Target, a CopG domain-containing ribbon-helix-helix protein from unclassified Caudoviricetes: MTGIRVYTLLTPGQKAELTALAAKLDRSVSYLIGRAIKDHIGGRARYSSAEATKKVFTRTDKETADRVKAVAAANSVHEWEVVNAAVETYLEAQN

Starting minibinder: HMSLEEEVRRYVRKIVYKRFPEYDKKRLDEFIDIFVNYVVVNVMPTKLEKYLDIYIDKFLPVAEKFLKENGSPYDFMKELGDVLDKLIDKLQ

Predicted complex (target, then binder):
């Protein structure tokens, strides 16, 4: 639950969708981003999101943060891009 | 019609501007944005609504320290995050 802050950038649309879903579920946006990482990291989502301008710091556990770091290194992208891609995949899977 | 984030931001801004009238508003807005963005992301919506004043009470002393020291927004974010995380753990 507590522990490590993980940084990402979200598009206004991604942030709005997460915020709406968080309100619906009475969960924090951070909880949902954690779920997105755990369930969808490495799913080969696109890493290019030109409109990712909303700075977000989430809270997660060490294992999840380490997975983000490892995937970022393996794909030669920033950690924030890995999280962004996981969020996008997660939002696509939610209806 | 305003989102919860905009309602929170408006409320916090009013308090901060009244508390720190001697500082540049652009600088105050920077600290306000850091605080609001953090709590909107990391606090459950119902808990944010319920406990907003308690979160503000922890934010103001940290903001005051960094305003007086002319400290960086990056260092402010780190220290504020540590303070708020303890409160989030306690209240959520």
């Amino acid at each position: 639950m507590t522990g490590i802050r993980v940084y990402t950038l979200l598009t206004p649309g991604q942030k709005a969708e997460l915020t709406a879903l968080a309100a619906k579920l009475d969960r924090s946006v951070s909880y949902l981003i954690g779920r997105a990482i755990k369930d969808h990291i490495g799913g080969r989502a696109r890493y290019s999101s030109a409109e990712a301008t909303k700075k977000v710091f989430t809270r997660t556990d060490k294992e999840t943060a380490d997975r983000v770091k490892a995937v970022a290194a393996a794909n030669s992208v920033h950690e924030w891009e890995v999280v962004n891609a996981a969020v996008e995949t997660y939002l696509e899977a939610q209806n | 019609h305003m989102s919860l984030e905009e309602e929170v931001r408006r409320y916090v801004r009013k308090i901060v501007y009244k508390r720190f009238p001697e500082y540049d508003k652009k600088r105050l807005d920077e600290f306000i944005d850091i605080f609001v963005n953090y709590v909107v992301v990391n606090v459950m919506p119902t808990k944010l609504e319920k406990y907003l004043d308690i979160y503000i009470d922890k934010f103001l002393p940290v903001a005051e320290k960094f305003l007086k020291e002319n400290g960086s927004p990056y260092d402010f974010m780190k220290e504020l995050g540590d303070v708020l995380d303890k409160l989030i753990d306690k209240l959520q």

All structures and binding effects described here are computed, and none has been tested by experiment.

## Trial 1: Tyr38 and Met77

Q: What does Tyr38Trp+Met77Leu do to the starting binder, the initial reference?

A: Predicted affinity falls sharply. Tyr38, in binder helix 2, packs against target Arg5 and Phe57, whereas tryptophan only grazes target Arg5 and Arg59. In helix 4, leucine keeps methionine's contact with target Phe57, so a poor fit of the larger ring at 38 is the likelier cause.

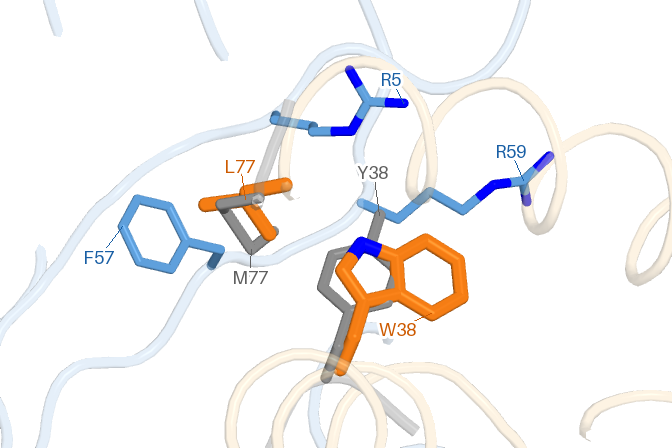
Tyr38Trp+Met77Leu near target Arg5, Phe57 and Arg59, with old side chains gray, new ones orange and target residues blue. Throughout, dashed lines are the polar contacts of just the one model drawn; the description keeps to bonds found in a majority of the models.

## Trial 2: Asn42 and Asp89

Q: How does the binder fare with Asn42Met+Asp89Gln?

A: The pair is predicted to destabilize the complex greatly. Asn42, in helix 2, hydrogen-bonds to target Ser30 and the backbone of target Phe57 and Arg59. Methionine, lacking the amide, merely packs against Ser30 and Phe57. In helix 4, Gln89 trades a salt bridge with target Arg59 for a hydrogen bond to the target's Met1 backbone. Binder Tyr38, Met77 and Asp82 also lose contacts, suggesting a wider disturbance.

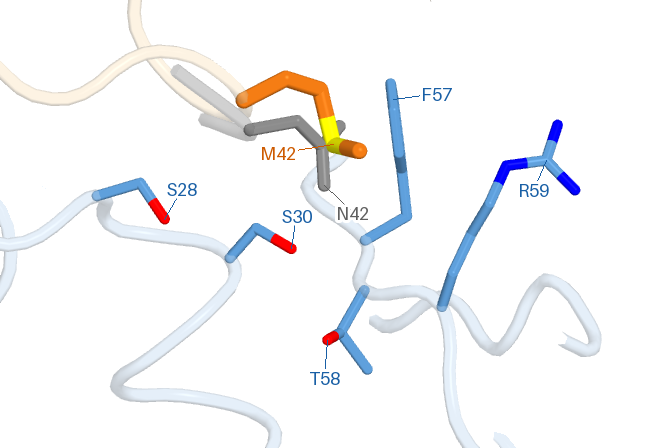
Asn42Met beside target Ser30, Phe57 and Arg59.

## Trial 3: Glu5 and Val41

Q: What follows from Glu5His+Val41Ala in the binder?

A: Predicted affinity drops steeply, and the binder's placement becomes uncertain. In the reference, Glu5 of helix 1 forms a salt bridge with target Lys15. Val41 of helix 2 makes backbone hydrogen bonds with target Val29 and Ser30, and packs against them and target Val56. Losing either the charge or the hydrophobic bulk could be responsible.

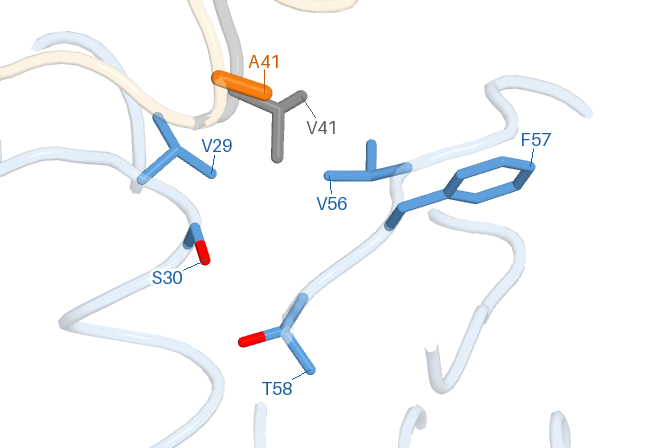
Val41Ala near target Val29, Ser30 and Val56.

## Trial 4: Tyr38 and Thr46

Q: What happens when the binder takes Tyr38Glu+Thr46Tyr?

A: The complex is predicted to be much less stable, with no dependable binding arrangement. Glutamate might suit the target's arginines in charge, but it cannot offer tyrosine's aromatic surface. Thr46, in helix 3, hydrogen-bonds to target Asp26, and tyrosine would hold its hydroxyl much farther out.

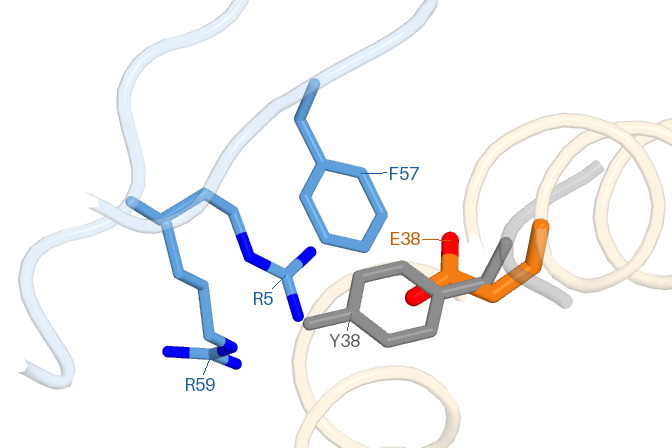
Tyr38Glu beside target Arg5, Phe57 and Arg59.

## Trial 5: Asn42 and Asp89

Q: How do the binder substitutions Asn42Leu+Asp89Leu perform?

A: Predicted affinity falls a long way, and the modeled complex is too uncertain to show contacts. Leucine resembles both original residues in shape, but can neither hydrogen-bond through its side chain nor pair with target Arg59. This suggests that shape alone is insufficient here.

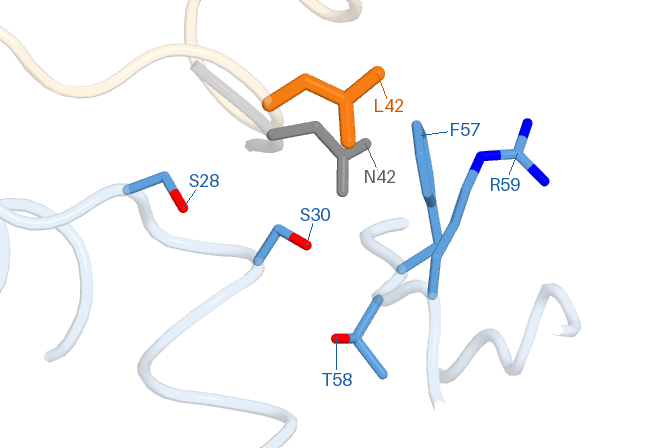
Asn42Leu near target Ser30, Phe57 and Arg59.

## Trial 6: Glu5 and Asn42

Q: What is the effect of Glu5Ser+Asn42Trp on the binder?

A: Strong destabilization of the complex is predicted, and no trustworthy pose emerges. Serine cannot form a salt bridge with target Lys15. Tryptophan probably cannot reproduce the compact amide's hydrogen bonds to target Ser30 and the nearby strand.

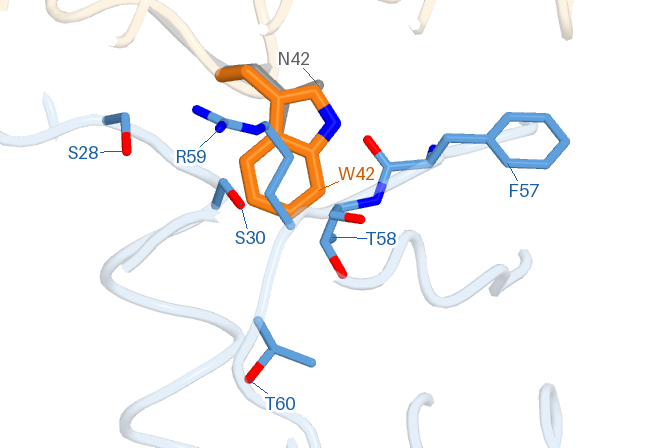
Asn42Trp laid onto the reference pose, near target Ser30, Phe57 and Arg59.

## Trial 7: Glu5 and Asp82

Q: Where does Glu5Gly+Asp82Trp leave the binder?

A: Its predicted affinity is far lower, and its position on the target is unresolved. The substitutions remove the charges that pair Glu5 with target Lys15 and Asp82, in helix 4, with target Arg5. Glycine also tends to weaken helices, which may add to the cost.

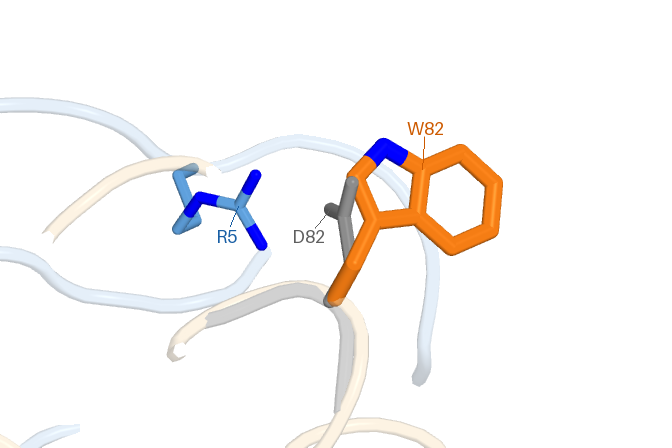
Asp82Trp laid onto the reference pose, beside target Arg5.

## Trial 8: Tyr38 and Asn42

Q: What comes of Tyr38Phe+Asn42Phe in binder helix 2?

A: These are predicted to destabilize the complex severely, leaving no reliable pose. Position 38 loses only a hydroxyl, while 42 exchanges its hydrogen-bonding amide for a bulky ring. The latter seems the more disruptive, although the hydroxyl may matter too.

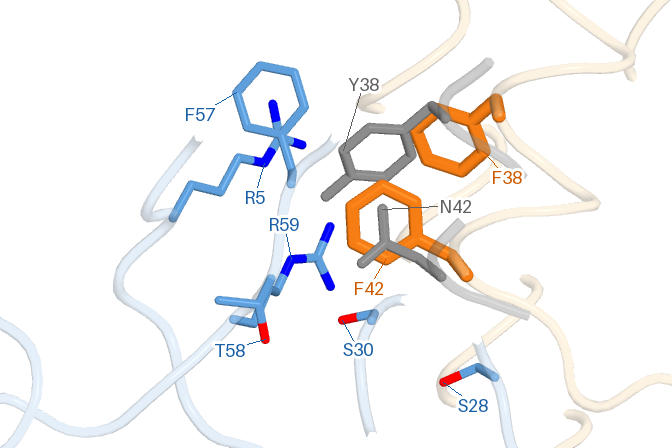
Tyr38Phe+Asn42Phe near target Arg5, Ser30, Phe57 and Arg59.

## Trial 9: Glu7 and Thr46

Q: How does the binder respond to Glu7Lys+Thr46Ser?

A: Predicted affinity rises, and this design becomes the reference. Ser46 keeps the hydrogen bond to target Asp26 and adds another through its own backbone, while binder Pro45 now packs against that aspartate. Dropping threonine's methyl group may let the start of helix 3 settle around the carboxylate. Position 7, in helix 1, has no lasting target contact before or after, but an indirect contribution remains possible.

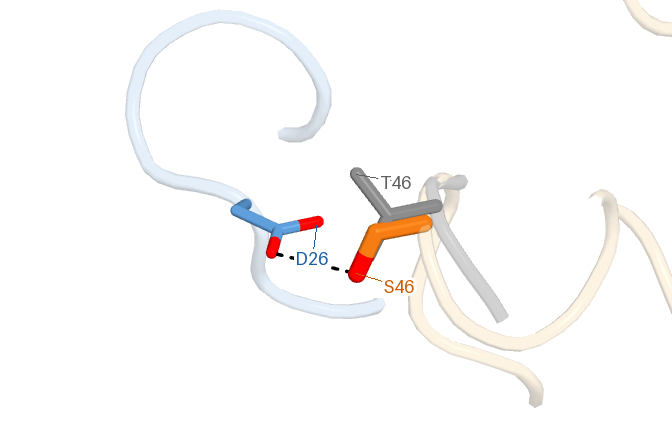
Thr46Ser beside target Asp26.

## Trial 10: Val41 and Lys78

Q: What does Val41Ala+Lys78Tyr do to the updated binder?

A: There is a large fall in predicted affinity. Ala41 retains the backbone hydrogen bonds but loses valine's packing against target Val29, Ser30 and Val56. Binder Tyr38 loses its packing on target Arg5, and binder Asn42 and Ile88 lose contacts with target Arg59. Position 78, in helix 4, only brushes the target with either side chain, so the missing valine bulk is the more plausible cause.

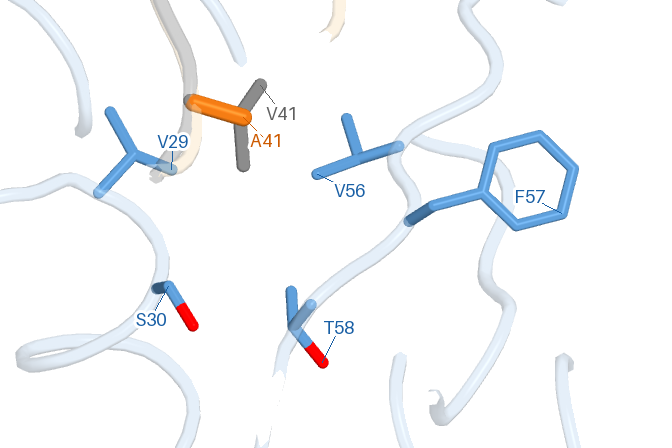
Val41Ala near target Val29, Ser30 and Val56.

## Trial 11: Tyr38 and Asp89

Q: What is the result of giving the binder Tyr38Arg+Asp89Lys?

A: The complex is predicted to lose much of its stability, and the docking is uncertain. In the current reference, Tyr38 lies against target Arg5, Phe57 and Arg59, and Asp89 pairs with Arg59. Both substitutions bring positive charge to an already positive patch, so repulsion is likely.

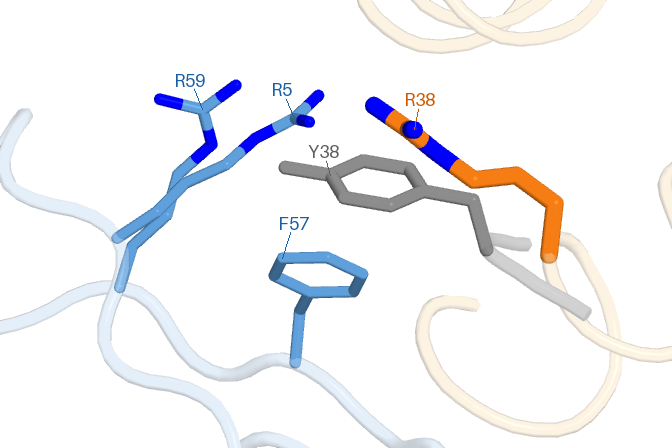
Tyr38Arg beside target Arg5, Phe57 and Arg59.

## Trial 12: Val41 and Met44

Q: How does Val41Arg+Met44Val affect the binder?

A: Predicted affinity declines steeply, with no well-defined placement on the target. Arginine puts a long, charged chain where valine meets target Val29 and Val56. Met44, in the loop after helix 2, rests against target Asp26 and Arg27, which a short valine may struggle to reach.

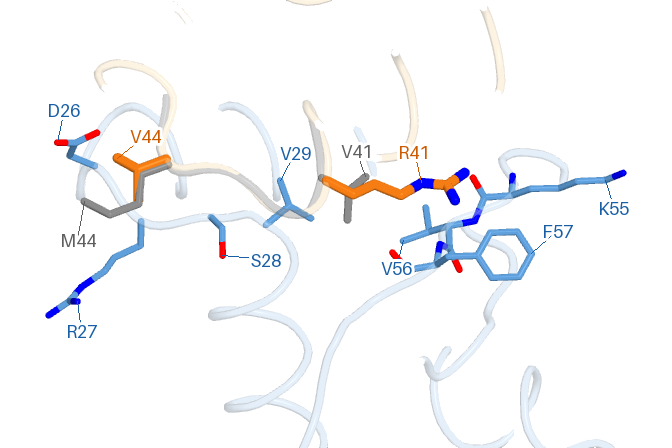
Val41Arg+Met44Val laid onto the reference pose, near target Asp26, Arg27, Val29 and Val56.

## Trial 13: Met77 and Asp82

Q: What happens with Met77Trp+Asp82Ser in binder helix 4?

A: The pair is predicted to destabilize the complex, though less than the earlier losses. Trp77 keeps the packing on target Phe57 and extends it to target Arg5, and binder Pro45 gains contact with target Arg27. Ser82, however, only skims Arg5, where aspartate made a salt bridge. The extra packing apparently does not repay the lost charge pair.

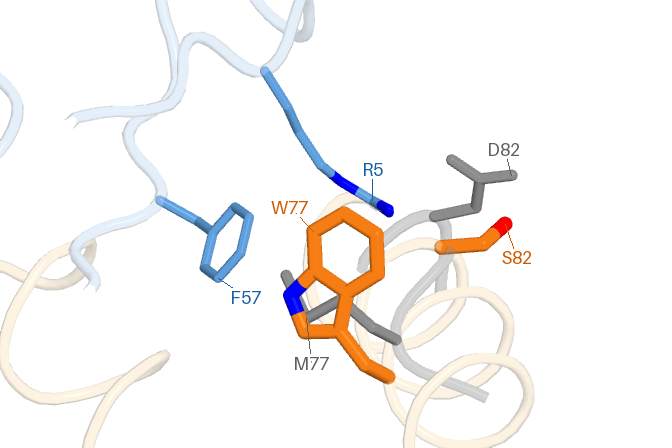
Met77Trp+Asp82Ser beside target Arg5 and Phe57.

## Trial 14: Glu5 and Lys78

Q: How does a binder carrying Glu5Leu+Lys78Ile compare?

A: It falls far below the reference in predicted affinity, and its pose is unreliable. Lys78 has only marginal contact with target Arg5, so the lost salt bridge between Glu5 and target Lys15 is the clearer suspect. Every Glu5 replacement so far accompanies a large loss, though always alongside another substitution.

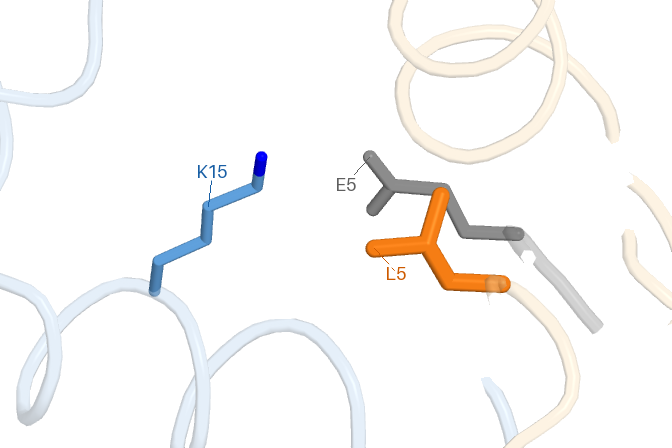
Glu5Leu beside target Lys15.

## Trial 15: Tyr38 and Val40

Q: What do Tyr38Asn+Val40Ile bring to binder helix 2?

A: They bring a major drop in predicted affinity. Asn38 makes no persistent target contact, and Ile40 only grazes target Thr19 and Val29, little more than valine's faint contact with Val29. Binder Asn42, although unchanged, loses its hydrogen bonds to target Ser30, Phe57 and Arg59. The tyrosine may therefore help hold this stretch of helix in place.

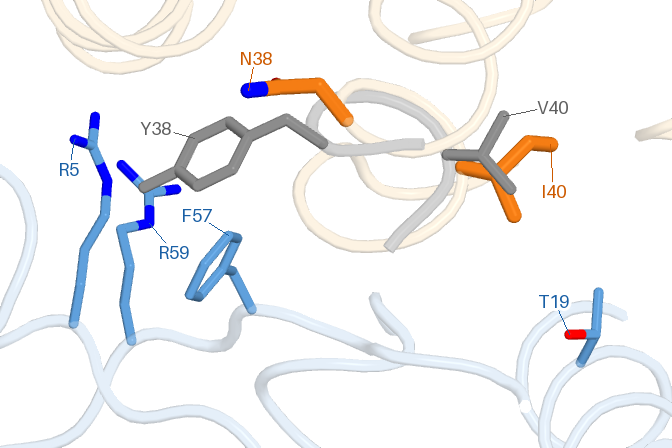
Tyr38Asn+Val40Ile near target Arg5, Thr19, Phe57 and Arg59.

## Trial 16: Val41 and Val43

Q: What follows when the binder takes Val41Arg+Val43Met?

A: The substitutions are predicted to destabilize the complex heavily, and the binding geometry cannot be trusted. Val43, in the loop, has just a glancing contact with target Ser28. Arg41 now features in two large losses with different partners, suggesting that the site beside target Val29 and Val56 needs a compact hydrophobic group.

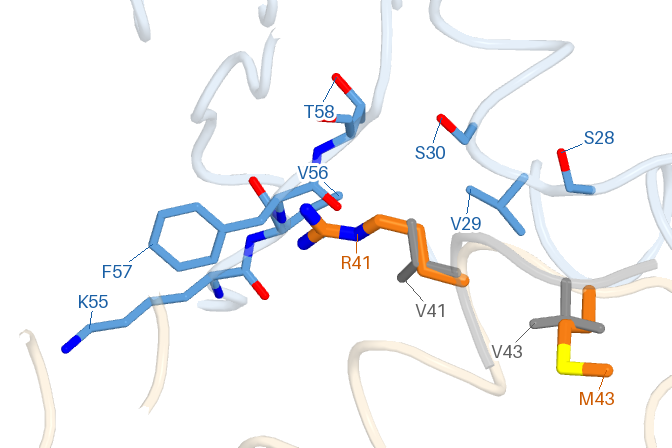
Val41Arg+Val43Met laid onto the reference pose, near target Ser28, Val29 and Val56.

## Trial 17: Val40 and Met44

Q: What is the effect of Val40His+Met44Arg on the binder?

A: The pair is predicted to stabilize the complex, and this design becomes the reference. Where valine only brushed target Val29, His40 packs against target Thr19 and hydrogen-bonds to it. Arg44 keeps methionine's packing on target Arg27, while adding a salt bridge to target Asp26 and a hydrogen bond to its backbone. Both supply polar partners for polar target groups, and either or both may explain the gain.

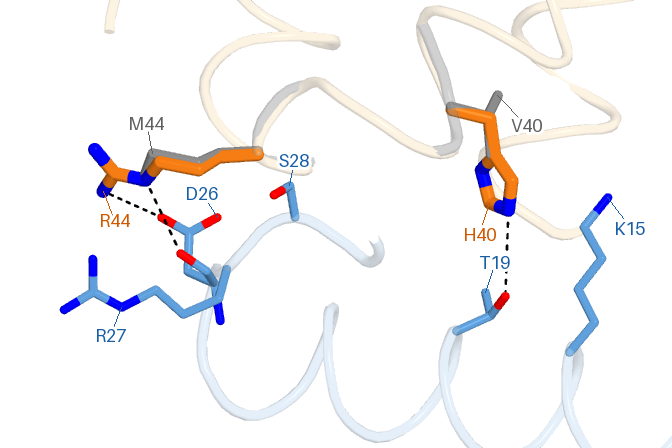
Val40His+Met44Arg near target Thr19, Asp26 and Arg27.

## What this target wants

The best design carries Glu7Lys+Val40His+Met44Arg+Thr46Ser, and its predicted affinity is far above that of the starting binder.

Its sequence: HMSLEEKVRRYVRKIVYKRFPEYDKKRLDEFIDIFVNYVHVNVRPSKLEKYLDIYIDKFLPVAEKFLKENGSPYDFMKELGDVLDKLIDKLQ

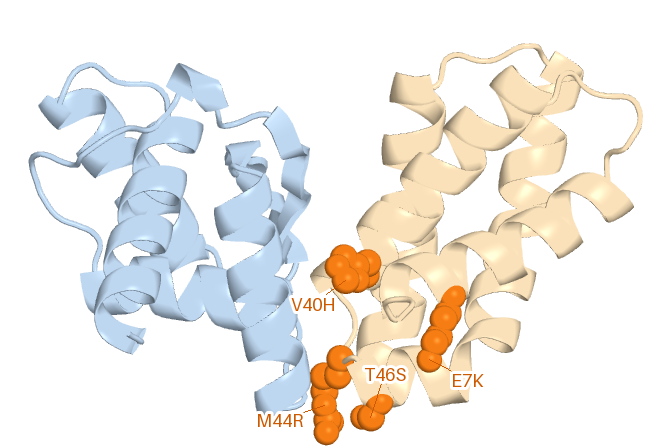
The final complex, with the target pale blue, the binder pale orange and side chains that differ from the start as orange spheres.

The predictions favor keeping the center of the binder's interface intact. Tyr38 packs against target Arg5 and Phe57, and in the final model also hydrogen-bonds to Arg5. Val41 provides compact hydrophobic packing at target Val29 and Val56, and the Asn42 amide links target Ser30 to the backbone of Phe57 and Arg59. Binder Met77 and Ile88 add packing on target Phe57 and Arg59, respectively.

Around this center, the models favor complementary charges: binder Glu5 for target Lys15, Asp82 and Asp85 for target Arg5, and Asp85 and Asp89 for target Arg59. The predicted gains come with polar groups near the edge, namely binder His40 at target Thr19, and a long, positive Arg44 and small, hydroxyl-bearing Ser46 at target Asp26.

The predictions argue against neutralizing the binder's interface acids, placing positive charge beside target Arg5 and Arg59, replacing Tyr38, shrinking or charging Val41, and making position 42 hydrophobic. Because every trial pairs two substitutions, these preferences for individual positions remain inferences.